Reshaping a nanobody against a bacterial nucleotidyl transferase domain protein

The starting design was a 120-residue nanobody modelled against a largely helical face of its target, a bacterial polymerase nucleotidyl transferase domain-containing protein. All structures and outcomes here came from comparing computer predictions, and none was measured.

Target sequence: MRKKVMNIKEFKKIAIPACEKFKVKRLDVFGSLARGETNSKSDVDLLVEFNDPPHELSKRFFGLLHYLEDSLETRIDLLTSSNLKNPYFREKALRERQTVYER

Starting nanobody: EVQLVESGGGVVQPGGSLRLSCAASGFTFSDREMYWYRQAAGIERELIAAISKSGRTSYVDSVKGRFTISRDNSENTMYLQMNSLRAEDTGLYYCATDKDPLGDPDDVYWGQGTLVTVSS

Numbering runs sequentially along each chain. The binder's framework residues L47 and V60, with A50 and S58 of CDR2, gathered around target F62. Binder E33 and S58 hydrogen-bonded to target H66, while binder S52, S54 and R56 converged on target D70. In CDR3, the acidic D98, D104 and D106 met a basic patch formed by target K23, K59 and R60. Each mutant was built on and compared with the best design so far, called the reference.

1. With E33->F and L102->P, the mutant underperformed the starting design in silico. The new ring in CDR1 lay against target H66 and Y67 but could not keep the glutamate's hydrogen bond to H66. In CDR3, P102 settled against target K21 while neighbouring P101 lost its backbone bond to that lysine. The added packing may not have repaid the lost bonds.

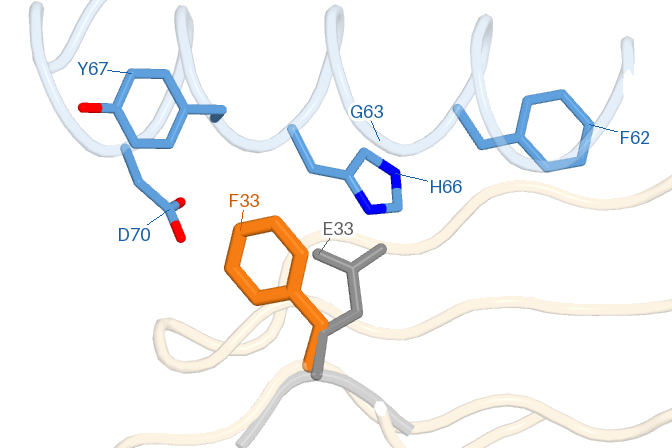
E33->F near target F62, H66 and Y67, with the old side chain gray, the new one orange and target residues blue. Throughout, dashed lines are the polar contacts of just the one model drawn; the description keeps to bonds found in a majority of the models.

2. The replacements E33->F, S54->N and R56->L underperformed by a wide margin in silico. Binder N54 still hydrogen-bonded to target D70, but leucine could not supply the arginine's salt bridge to it, and the bond from position 33 to target H66 was again missing. Removing a positive charge beside an acidic patch plausibly added to the cost.

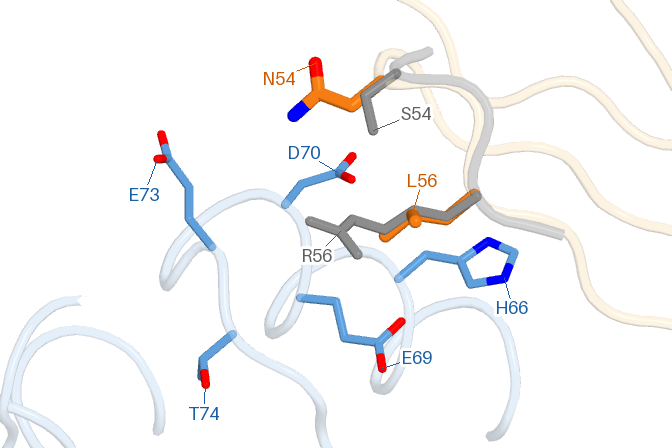
R56->L and S54->N beside target H66, E69 and D70.

3. Pairing S58->I with Y59->W in CDR2 gave a mutant that greatly underperformed in silico. It could not be placed reliably, so its contacts were unknown. In the reference, the small serine touched target F62 and hydrogen-bonded to H66, a bond that an isoleucine side chain cannot make.

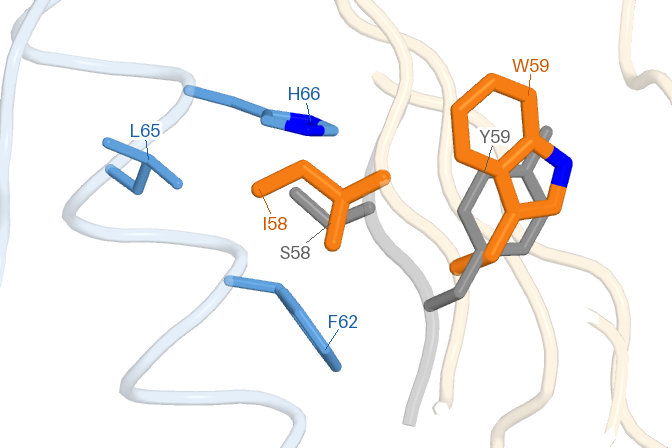
S58->I and Y59->W with target F62, L65 and H66.

4. The mutant carrying S58->F, Y59->R and L102->G underperformed heavily in silico. No trustworthy arrangement of the complex emerged. Binder Y59 and L102 had only grazed the target, making the bulky ring at the more engaged position 58 the likeliest suspect.

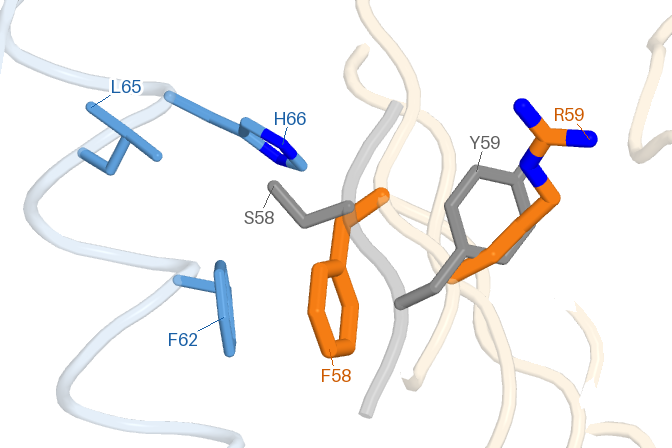
S58->F and Y59->R near target F62, L65 and H66.

5. Together, E33->Y, I51->V and P101->Y underperformed severely in silico. The nanobody shifted, leaving Y33 just brushing target D70 and the other two new residues without a steady partner. Binder D100 gained a salt bridge to target K21, but Y37 and S52 lost their hydrogen bonds to the target, and V60 left target F62.

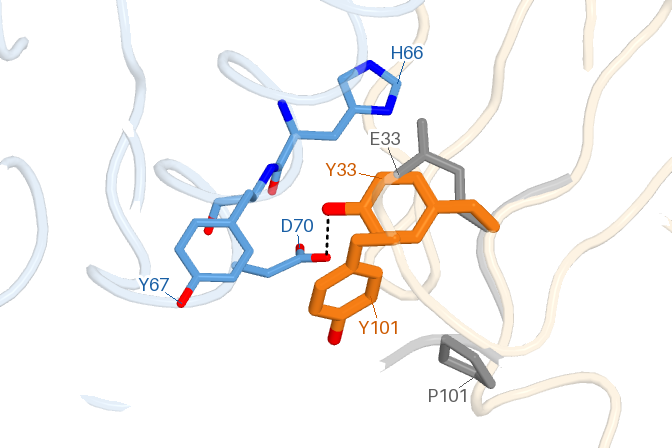
P101->Y and E33->Y with target H66, Y67 and D70, the old binder laid onto the new pose.

6. Next came I51->L with S58->F, which strongly underperformed in silico. The prediction settled on no dependable binding position. Since binder I51 had hardly reached the target, suspicion again fell on exchanging the serine hydroxyl for a large nonpolar group.

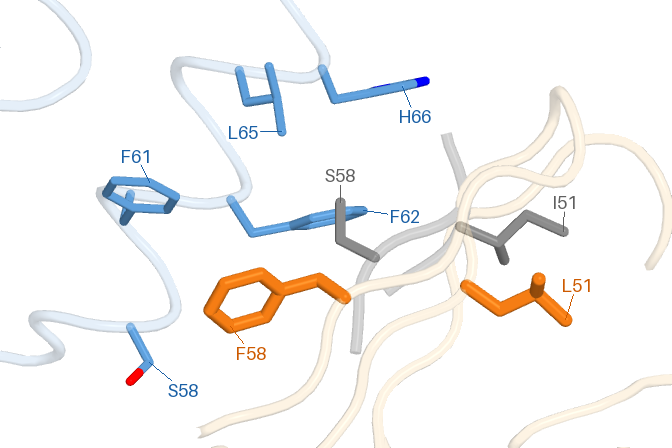
Binder S58->F and I51->L beside target F61, F62, L65 and H66.

7. With Y35->E and K53->R, the mutant outperformed the starting design in silico and became the reference. In CDR1, tyrosine had simply rested against target K59, whereas glutamate kept that contact and added a salt bridge. In CDR2, arginine lay against target D70, which lysine had scarcely reached. Binder P105 also gained contact with target F22, though binder Y37 lost its bond to target E56. Better charge pairing was a plausible explanation, but neither replacement was tested alone.

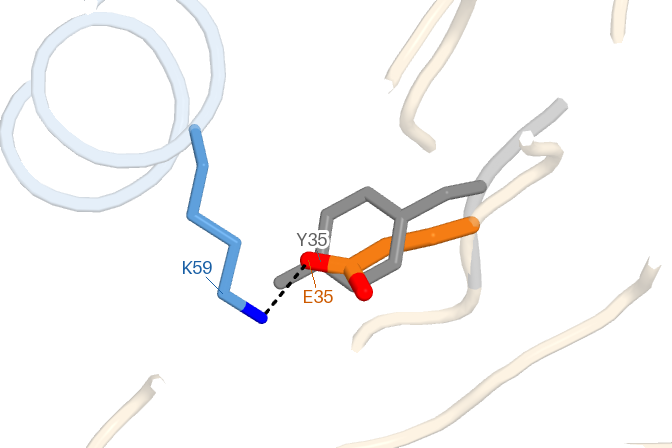
Y35->E next to target K59.

8. Adding S52->R and G103->I produced a mutant that underperformed the new reference badly in silico. Binder R52 formed salt bridges with target E69 and D70, but its neighbours S54 and R56 lost their bonds to that aspartate. The long arginine seemed to displace existing partners. In CDR3, position 103 also gave up a backbone hydrogen bond to target K21.

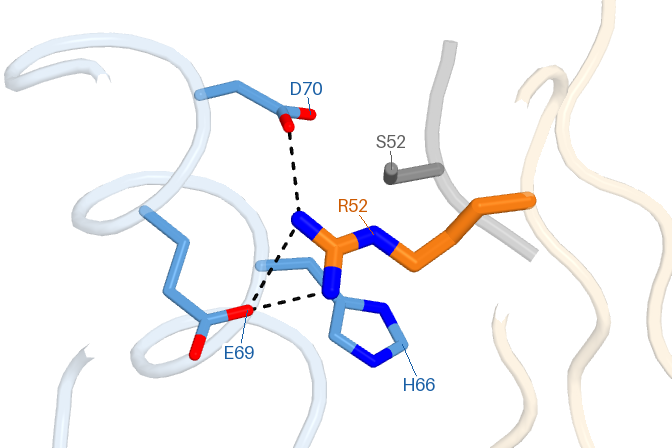
S52->R among target H66, E69 and D70.

9. The combination of E33->F, R53->D and R56->L underperformed by a long way in silico. Its placement was too uncertain to read contacts from. It removed both arginines facing target E69 and D70 and introduced an acid there, probably turning attraction into repulsion.

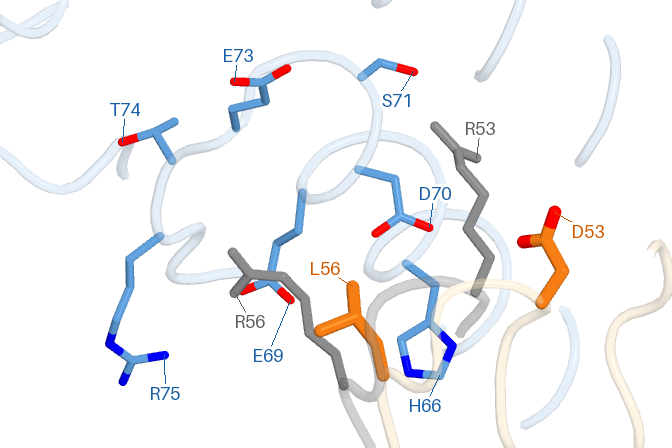
R56->L and R53->D near target H66, E69 and D70.

10. A mutant with A50->D, S54->Y and G103->P greatly underperformed in silico. It had no reliable docked position, and any of the three could have been responsible. Aspartate put a charge where alanine had met target F62, tyrosine added bulk beside target D70, and proline restricted a backbone that had bonded to target K21.

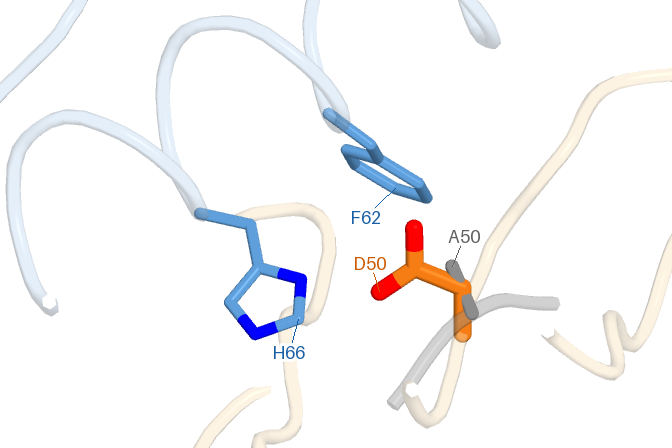
A50->D beside target F62 and H66.

11. When S52->Y, S58->D and Y59->W were combined, the result underperformed sharply in silico. The model could not locate the nanobody with any certainty. Both serines had sat against target H66, where a large ring or a new charge may have been hard to accommodate.

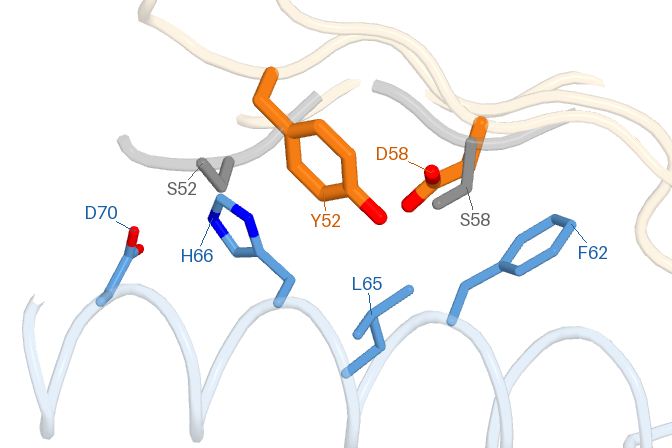
S58->D and S52->Y with target F62, H66 and D70.

12. The set S52->H, S58->Q and P105->Q underperformed heavily in silico. No credible complex was predicted. Histidine and glutamine can both form hydrogen bonds, so the serines' small size may have mattered too. However, the mutant also lacked the proline that had rested on target F22.

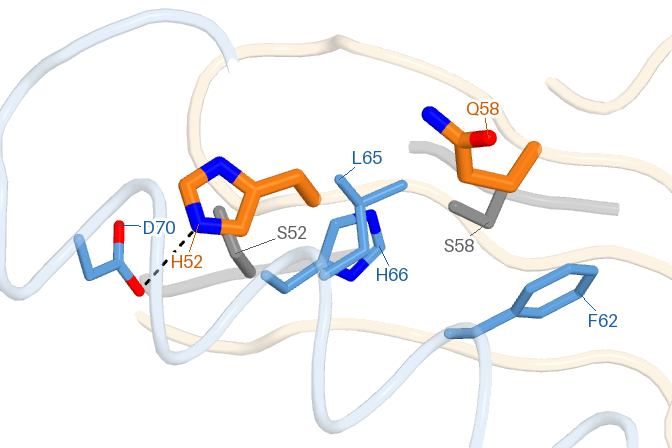
S58->Q and S52->H near target F62, H66 and D70.

13. Making E35->Y, R53->K and P105->E left the mutant about level with the reference in silico, and it was not carried forward. The two reversions removed position 35's salt bridge to target K59 and loosened contact with target D70. Binder E105 only skimmed target K59, but CDR3 found other contacts: D106 made a backbone bond to that lysine, and D104 traded its salt bridge with target K23 for a backbone bond. These may have offset the losses.

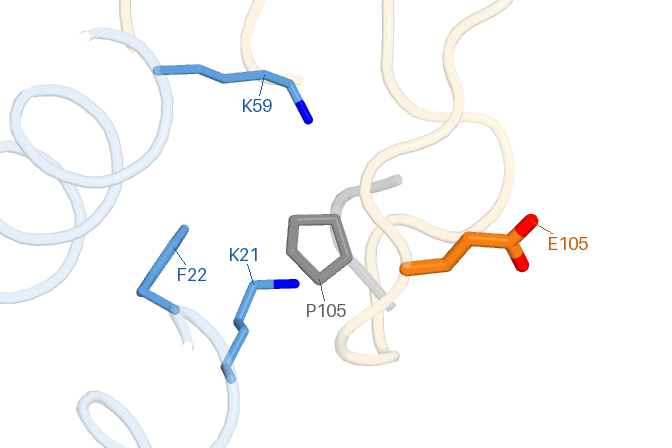
P105->E with target K21, F22 and K59.

14. The pair S54->F and Y59->W underperformed in silico. Phenylalanine leaned on target D70 where serine had hydrogen-bonded, probably a poor trade beside a carboxylate. Binder W59, like the tyrosine before it, made only glancing contact with target F62. That this mutant still docked suggested the tryptophan alone had not unseated the earlier ones.

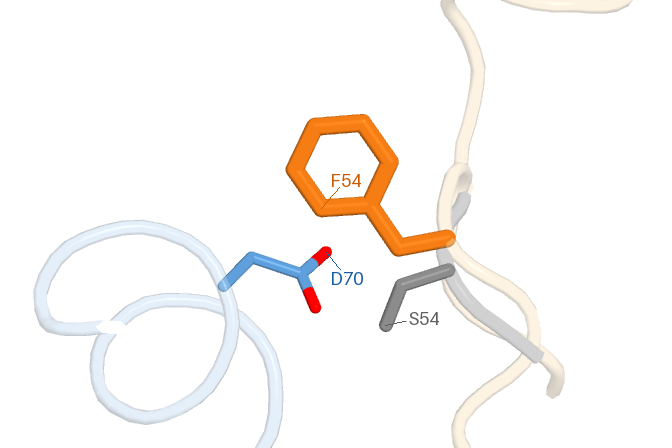
S54->F next to target D70.

15. Carrying I51->H, D98->W and D106->E, the mutant outperformed the reference in silico and took its place. In CDR3, D98 had formed salt bridges with target K21 and K59, whereas tryptophan lay against target F22 and G63. Glycine leaves room on a helix surface, and covering that spot with a broad ring may have helped, although no mutant isolated the effect. Binder E106 kept the salt bridge to target K23 and remained near the like-charged target E56, while binder H51 stayed peripheral. Elsewhere, binder Y37 gained a hydrogen bond to target K59. Binder R53 gained one to the backbone of target D70, as binder S52 and R56 lost their bonds to that aspartate.

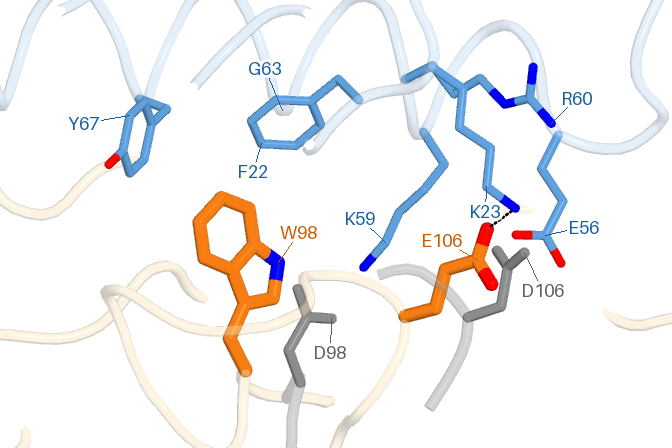
D98->W and D106->E among target F22, K23, E56, K59 and G63.

16. With E33->F, R53->K and P105->E, the mutant underperformed that reference by a large margin in silico. Its position on the target was unresolved. The replacements disturbed three sites at once, where the reference had contacted target H66, D70 and F22. The last two replacements had been tolerated in mutant 13, pointing to F33 or the changed background as the cause.

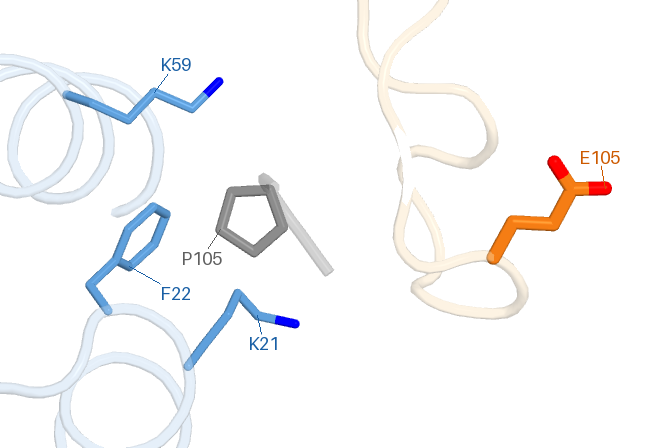
P105->E near target K21, F22 and K59, with the mutant laid onto the earlier design's pose.

The best design overall was mutant 15, which outperformed the start in silico and had a confidently predicted interface. It carried Y35->E, I51->H, K53->R, D98->W and D106->E.

Final nanobody: EVQLVESGGGVVQPGGSLRLSCAASGFTFSDREMEWYRQAAGIERELIAAHSRSGRTSYVDSVKGRFTISRDNSENTMYLQMNSLRAEDTGLYYCATWKDPLGDPEDVYWGQGTLVTVSS

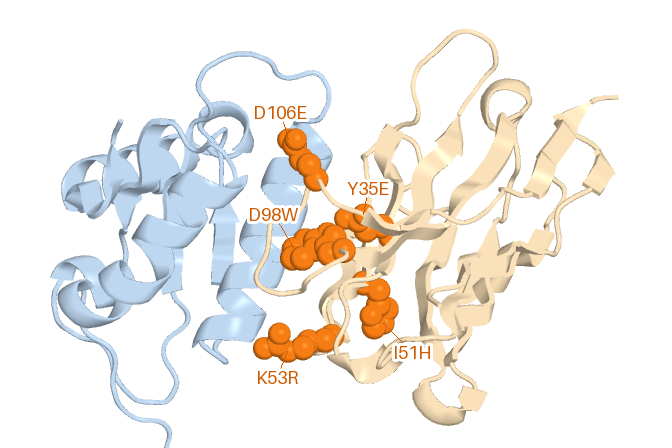
The whole final complex, with the target pale blue, the binder pale orange and side chains that differ from the start as orange spheres.

At the centre of this site, the predictions favored nonpolar binder residues at 47 and 60 against target F62, with binder E33 and a small S58 hydrogen-bonding to target H66. Opposite the acidic target E69 and D70, they favored arginines at 53 and 56 alongside serines at 52 and 54. Target K59 and K23 were matched by acids at 35 and 106. The best CDR3 covered target F22 with W98 and P105 and offered backbone hydrogen bonds to target K21.

The predictions disfavored mutants with aromatics at binder position 33, larger residues at 52 or 54, or leucine at 56, and every mutant that replaced binder S58 lacked a reliable placement. Because replacements always came in groups, these preferences are inferences. Overall, the predictions favored complementary charges and added packing near target F22, provided the hydrogen bonds to target H66 stayed intact.